# Side-chain replacements in a minibinder against nitrite reductase

The target was nitrite reductase (cytochrome; ammonia-forming) from the Terrabacteria group, possibly a single domain of it.

Target sequence: MQSLEKRTLSALDEDDSICNATNDPKADQKLLEEARQLHRDANYRWDFVASENSTGFHNPTEALRVLGEAIDLGHQAQQKATQAMNAVQ

Starting binder sequence: PSLEEIRRQVQSEEPDFAEIIANSLAYLEELERLVNEMPESEKTRERRRVAKIYTANSARILLKIRRGKYSPAQRRMYLKLVVQIMEAILELL

The predicted pose of the binder on its target:
């Protein structure tokens, strides 16, 4: 079984997916822009949690909920970028 | 290292973030083994599902702050959060 680190690195390819679709001249540009928006939505949540905040993140349950959304949006961005590359043959 | 040792490292005046991240990943890998050994019964299904999500999220956080351009204060905040999540995983076991 691969280590947790290796498996997590393999799952962190949403940035690579958007980069690959950006460099693909055949990629559907509407789907690619949707992927970029999902990626921005995910990054907003990462930045929100990363902010020093005396009230919002003394509760780890709320932080986990926000980061769960960020991770889900990142996966959606990856899927959308992949669809952008696959939409035109 | 134990979870208590990782917590103390996070709270130190001059944390070695690379060491803390590596120690946290190692501890989390041990937690994942325990989570994978949890029974798949009707009584434990939700606890196991949540514990798996918490494990994956913790690993994602650790790798994000290792690669990202976060300040020391931000990295400390995220590491404090990871310790809290790992404590929550233990409660679910």
């Amino acid at each position: 079984m691969q280590s947790l680190e290796k498996r997590t690195l393999s799952a962190l390819d949403e940035d690579d997916s958007i980069c690959n679709a950006t460099n693909d001249p055949k990629a559907d540009q509407k789907l690619l822009e949707e992927a970029r928006q999902l990626h921005r939505d995910a990054n907003y949540r990462w930045d929100f949690v990363a902010s020093e905040n005396s009230t919002g993140f003394h509760n780890p349950t709320e932080a986990l909920r926000v980061l769960g959304e960020a991770i889900d949006l990142g996966h959606q961005a990856q899927q959308k970028a992949t669809q952008a590359m696959n939409a035109v043959q | 290292p134990s979870l208590e040792e990782i917590r103390r490292q996070v709270q130190s005046e001059e944390p070695d973030f690379a060491e803390i991240i590596a120690n946290s990943l190692a501890y989390l890998e041990e937690l994942e083994r325990l989570v994978n050994e949890m029974p798949e019964s009707e009584k434990t299904r939700e606890r196991r599902r949540v514990a798996k999500i918490y494990t994956a999220n913790s690993a994602r956080i650790l790798l994000k702050i290792r690669r990202g351009k976060y300040s020391p204060a931000q990295r400390r905040m995220y590491l404090k959060l990871v310790v809290q999540i790992m404590e929550a995983i233990l409660e679910l076991l």

Every structure and binding outcome here was computed rather than measured.

## Trial 1: L63Y, R67A and Q74S

Binder residues L63 and R67 lay in helix 3 and Q74 in helix 4. Their partners were unknown, because the starting design could not be placed reliably on the target. The variant was predicted to engage the target less strongly than the starting design, which remained the current lead. It too lacked a dependable pose, so no contact explained the loss.

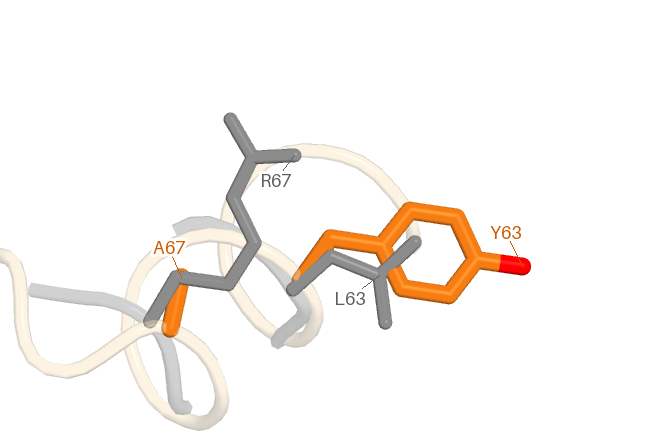
L63Y and R67A, with old side chains in gray overlaid on new ones in orange; target residues, otherwise blue, are too distant to appear. Each close-up shows one of several predicted models, with close polar atoms joined by dashes; the discussion ignores those that don't recur across predictions.

## Trial 2: A59K and K80D

A59K added a positive charge to binder helix 3, and K80D reversed one in helix 4. Bearing these replacements, the binder was predicted to bind less strongly. Its position stayed unresolved, and neither charge could be assigned a partner.

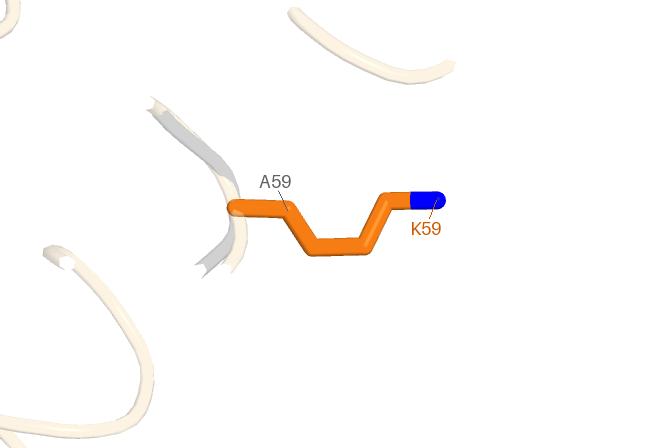
A59K in an overlay of the two binders, with no target residue nearby.

## Trial 3: I61H and L81K

Two aliphatic binder residues, I61 in helix 3 and L81 in helix 4, gave way to polar ones. Predicted binding deteriorated. Lost nonpolar surface may have mattered, but there was no trustworthy pose to confirm it.

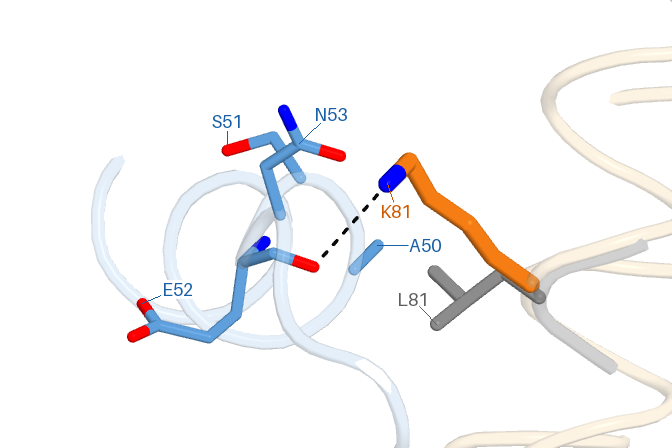
L81K in overlay, beside target A50, S51, E52 and N53.

## Trial 4: L63K, Y70L and Y78M

Lysine entered binder helix 3, while tyrosines were removed from the following loop and from helix 4. This variant was expected to engage the target less strongly than the current lead. Its placement was uncertain, leaving the cause open.

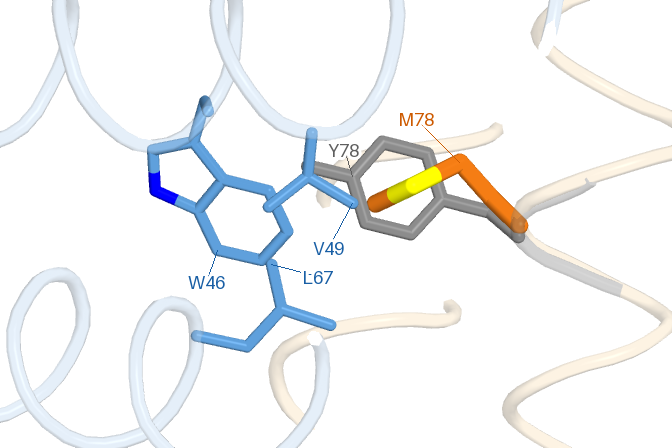
Y78M in overlay, with target W46, V49 and L67.

## Trial 5: S58A and L63K

Both replacements fell in binder helix 3, one removing a hydroxyl and the other adding a charge. With this pair, the modelled binder bound less strongly. Again, no reliable contacts emerged to explain why.

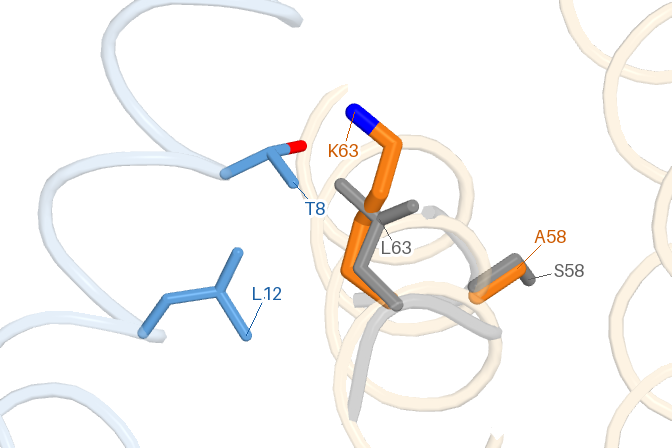
L63K and S58A in overlay, near target T8 and L12.

## Trial 6: R60F, Q74R and Y78W

Binder helix 3 exchanged an arginine for phenylalanine, while helix 4 gained an arginine and a larger aromatic ring. Predicted binding held roughly steady, and the current lead was retained. The pose remained unsettled, and the replacements could have been neutral or have offset one another.

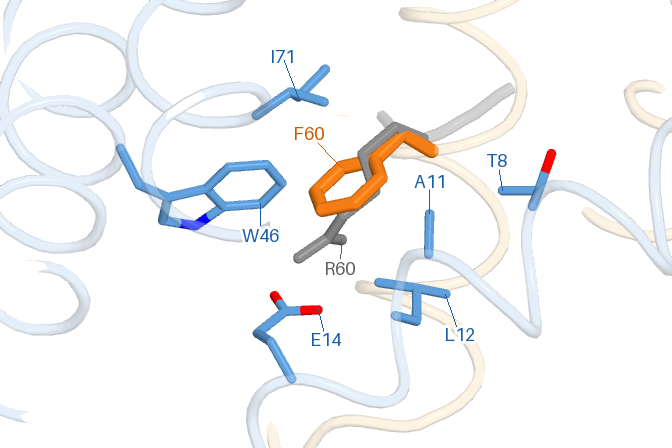
R60F among target T8, A11, L12, E14, W46 and I71.

## Trial 7: K64L and R66K

In binder helix 3, K64L removed one positive charge and R66K moved another onto a shorter side chain. The variant engaged the target less strongly than the current lead in the prediction. Without a credible pose, the loss could not be traced.

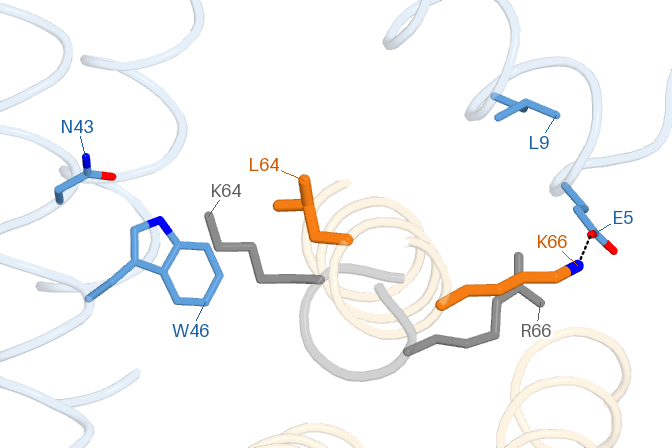
K64L and R66K with target E5, L9, N43 and W46.

## Trial 8: E29S and L81A

Two binder side chains were shortened, the acidic E29 in helix 2 and the nonpolar L81 in helix 4. Carrying both replacements, the binder was expected to bind less strongly. Its contacts were too uncertain to supply a reason.

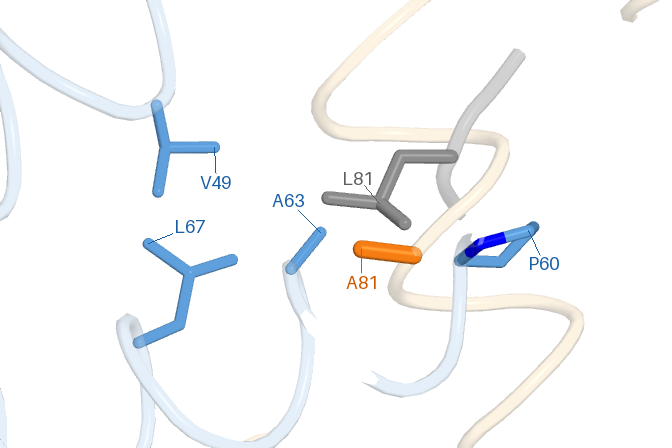
L81A beside target V49, P60, A63 and L67.

## Trial 9: L63A and A73F

L63A trimmed a side chain in binder helix 3, and A73F added a ring to helix 4. Computed binding deteriorated. No definite pose accounted for this, and the starting design remained the current lead.

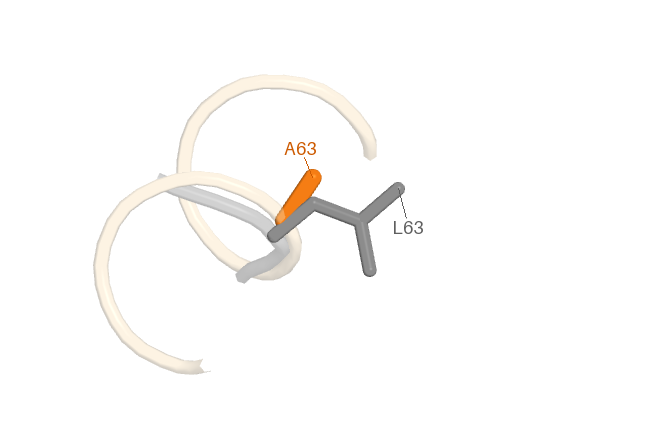
L63A in overlay, with no target residue close enough to draw.

## Trial 10: E29D and Y78F

E29D shortened an acidic side chain in binder helix 2, and Y78F removed a hydroxyl in helix 4. Neither old residue had known partners. The variant was predicted to engage the target far more strongly than the current lead, and took its place.

A well-defined pose now appeared. Binder D29 rested against target S3 and hydrogen-bonded to the backbone of target L4, while binder F78 lay against target W46, V49, A50 and L67. Aspartate suits the exposed backbone amides at the start of a helix, and phenylalanine can cover a nonpolar patch without burying a hydroxyl. Either effect, or both, may have produced the gain.

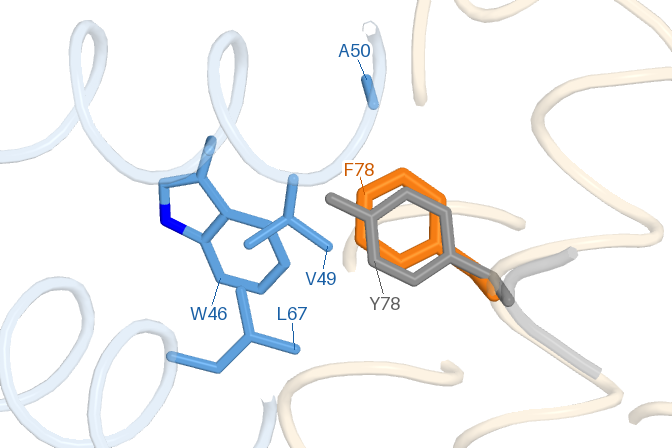
Y78F with target W46, V49, A50 and L67.

## Trial 11: Y70F and K80M

Binder loop residue Y70 had touched target A50, whereas K80 in helix 4 had no lasting partner. Bearing Y70F and K80M, the binder was predicted to bind less strongly, and the pair was dropped. F70 only grazed target W46, M80 met target F57, and binder A59 reached target T8. These additions may not have repaid the loop's lost contact.

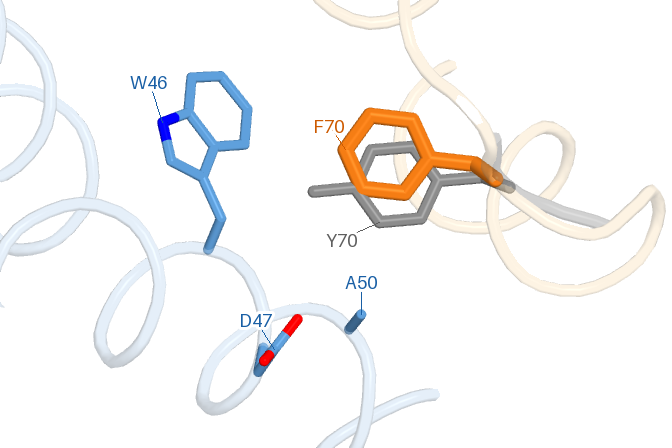
Y70F near target W46, D47 and A50.

## Trial 12: L63K and M86Q

L63 in binder helix 3 had rested on target T8 and L9, while M86 in helix 4 made no persistent target contact. Predicted binding deteriorated sharply, and the current lead stood. The defined pose was lost, plausibly because a charge suited this largely nonpolar site poorly, although M86Q may also have disturbed the binder.

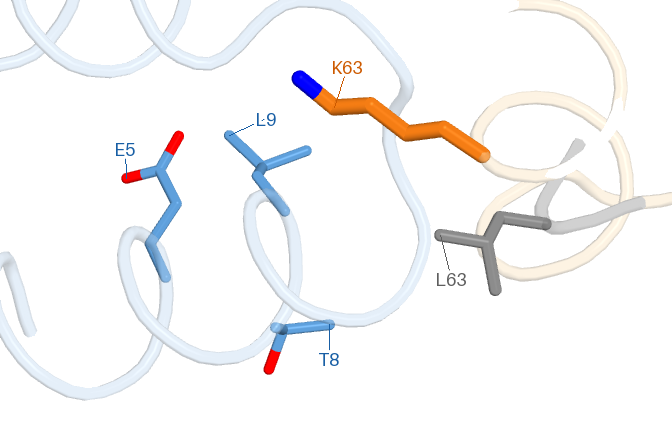
L63K beside target E5, T8 and L9.

## Trial 13: L28N, E32D and K64V

In binder helix 2, L28 had brushed target L4 and E32 had formed a salt bridge with target R7. K64 in helix 3 had lain against target W46. The variant was expected to engage the target far less strongly than the current lead. It could no longer be placed reliably, perhaps because the shorter side chains fell short of their partners.

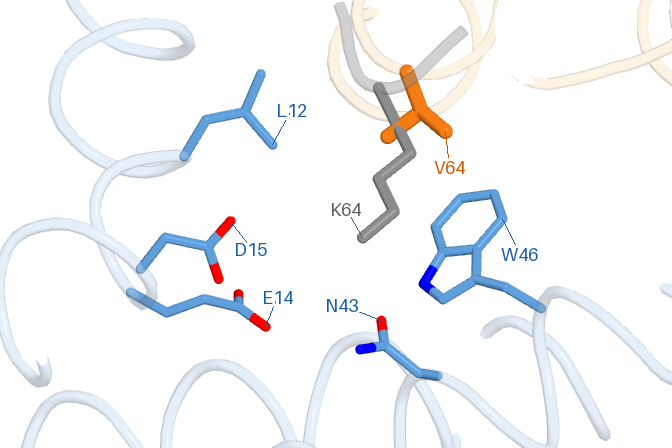
K64V with target L12, E14, D15, N43 and W46.

## Trial 14: R67K and F78M

R67 in binder helix 3 had formed salt bridges with target D13 and D16, and F78 in helix 4 had covered target W46, V49, A50 and L67. With both replaced, the modelled binder bound less strongly and was set aside.

K67 found no stable partner, and M78 retained only target W46 and A50. Binder A59 gained target T8, and binder R60 gained target L12 and a hydrogen bond to target H75. These apparently did not make up for the lost ion pairs and the ring's broad face.

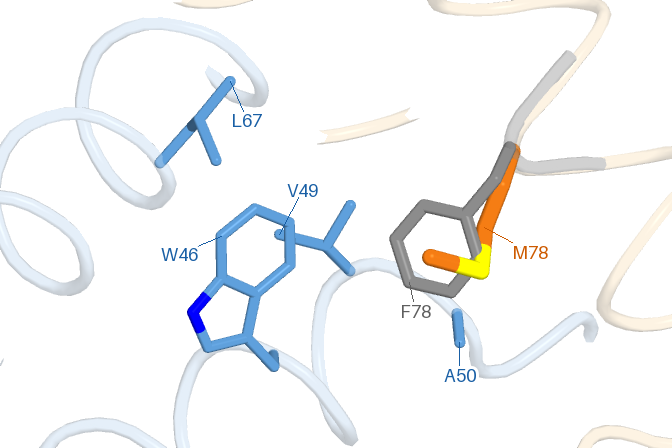
F78M against target W46, V49, A50 and L67.

## Trial 15: L63I, Y70F and L81P

Binder L63 in helix 3 had touched target T8 and L9, Y70 in the loop target A50, and L81 in helix 4 target A63. Predicted binding improved greatly, and this variant became the current lead.

I63 kept its partners and added target L12, F70 settled on target W46, and P81 met target P60 as well as A63. Binder D29, N57 and A59 gained packing against target L4, L64 and T8, respectively. Meanwhile binder N57, I61 and R67 parted from target I71, W46 and D13, respectively.

A closer nonpolar fit was the likely cause, with proline perhaps reshaping helix 4, but no replacement could be credited alone. Y70F had also been part of the predicted loss in trial 11.

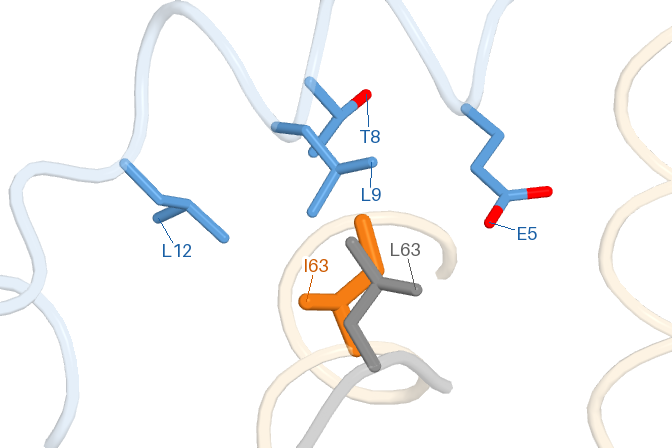
L63I with target E5, T8, L9 and L12.

## Trial 16: S58W, I61Y and M77D

In binder helix 3, S58 had skimmed target L64, and I61 had contacted target L64 and L67. M77 in helix 4 had rested on target A50. The variant was predicted to engage the target far less strongly than the current lead.

The pose shifted, putting W58 on target L64 and L67, Y61 on target W46 and L67, and D77 on target S54. Among other rearrangements, binder R60 lost its salt bridge to target D72. The larger rings may have displaced the binder, and aspartate was probably a poor substitute at a nonpolar contact.

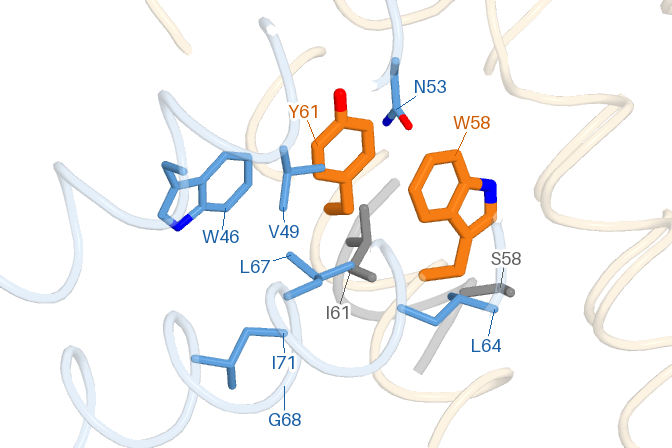
I61Y and S58W among target W46, V49, N53, L64, L67, G68 and I71.

## Trial 17: L28Y and M77F

L28 in binder helix 2 had made glancing contact with target L4, and M77 in helix 4 had touched target A50. Bearing two new rings, the binder was expected to bind far less strongly, and neither was kept. Y28 still only grazed its partner. F77 instead met target N53, through packing and a backbone hydrogen bond, and binder Q74 lost target A50. The rigid ring may have pushed helix 4 away from that alanine.

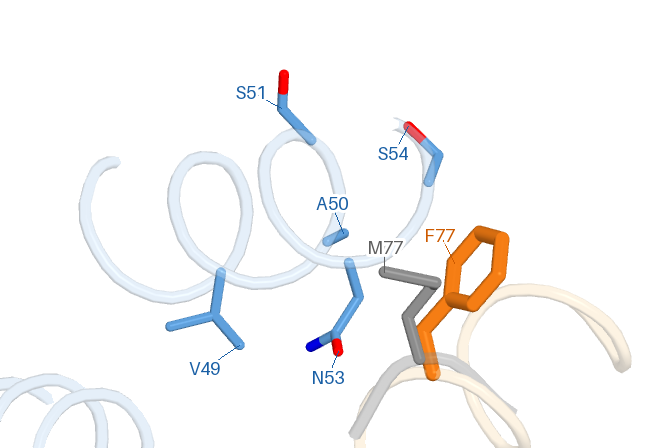
M77F beside target V49, A50, S51, N53 and S54.

## Trial 18: Y54L and F78M

Y54 in binder helix 3 had leaned on target L64, and F78 in helix 4 on target W46, V49 and A50. Computed binding deteriorated severely. No dependable pose remained, suggesting that one or both rings had helped to seat the binder.

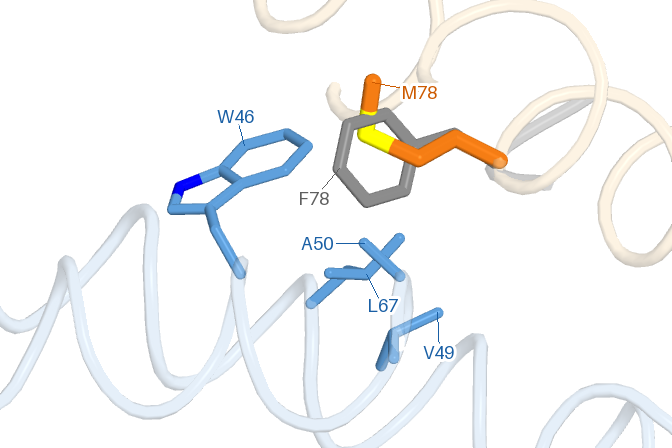
F78M overlaid on the earlier pose, with target W46, V49, A50 and L67.

## The final design

The best design was that of trial 15, predicted to bind far more strongly than the start. It carried E29D, L63I, Y70F, Y78F and L81P.

Final binder sequence: PSLEEIRRQVQSEEPDFAEIIANSLAYLDELERLVNEMPESEKTRERRRVAKIYTANSARILIKIRRGKFSPAQRRMFLKPVVQIMEAILELL

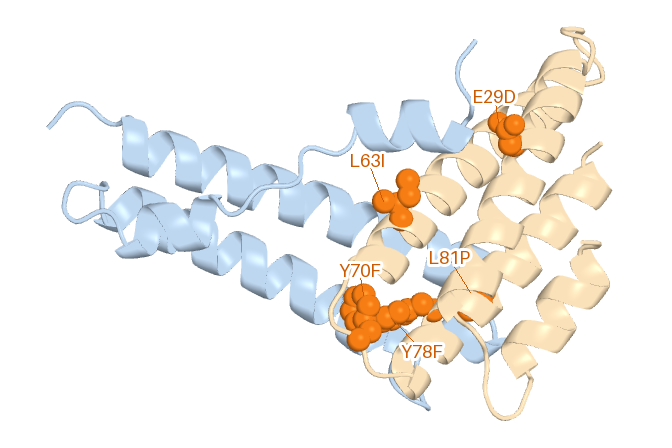
The final complex, with the target pale blue, the binder pale orange and the replaced side chains as orange spheres.

## What the target asked of a binder

The predictions favored close nonpolar cover of the target's helices. Binder F78 lay on target W46, V49 and A50, flanked by binder I65, F70 and M77. Binder Y54, I61, P81 and I85 together covered target P60, A63, L64 and L67, while the branched aliphatic I63 fitted target T8, L9 and L12.

Around these patches, the favored design placed complementary polar groups. Binder D29 hydrogen-bonded to the target L4 backbone, and binder E32 paired with target R7. Long basic side chains met the target's acids: binder R60 with D72, R66 with E5, and both K64 and R67 with E14.

Because replacements always came in groups, the cautions for single positions are inferences. The predictions disfavored binders with lysine, alanine or tyrosine at 63, methionine at 78, bulky rings at 58 and 61, aspartate or phenylalanine at 77, or shortened side chains at 32, 64 and 67. They favored modest changes of shape over added bulk or charge on the nonpolar face.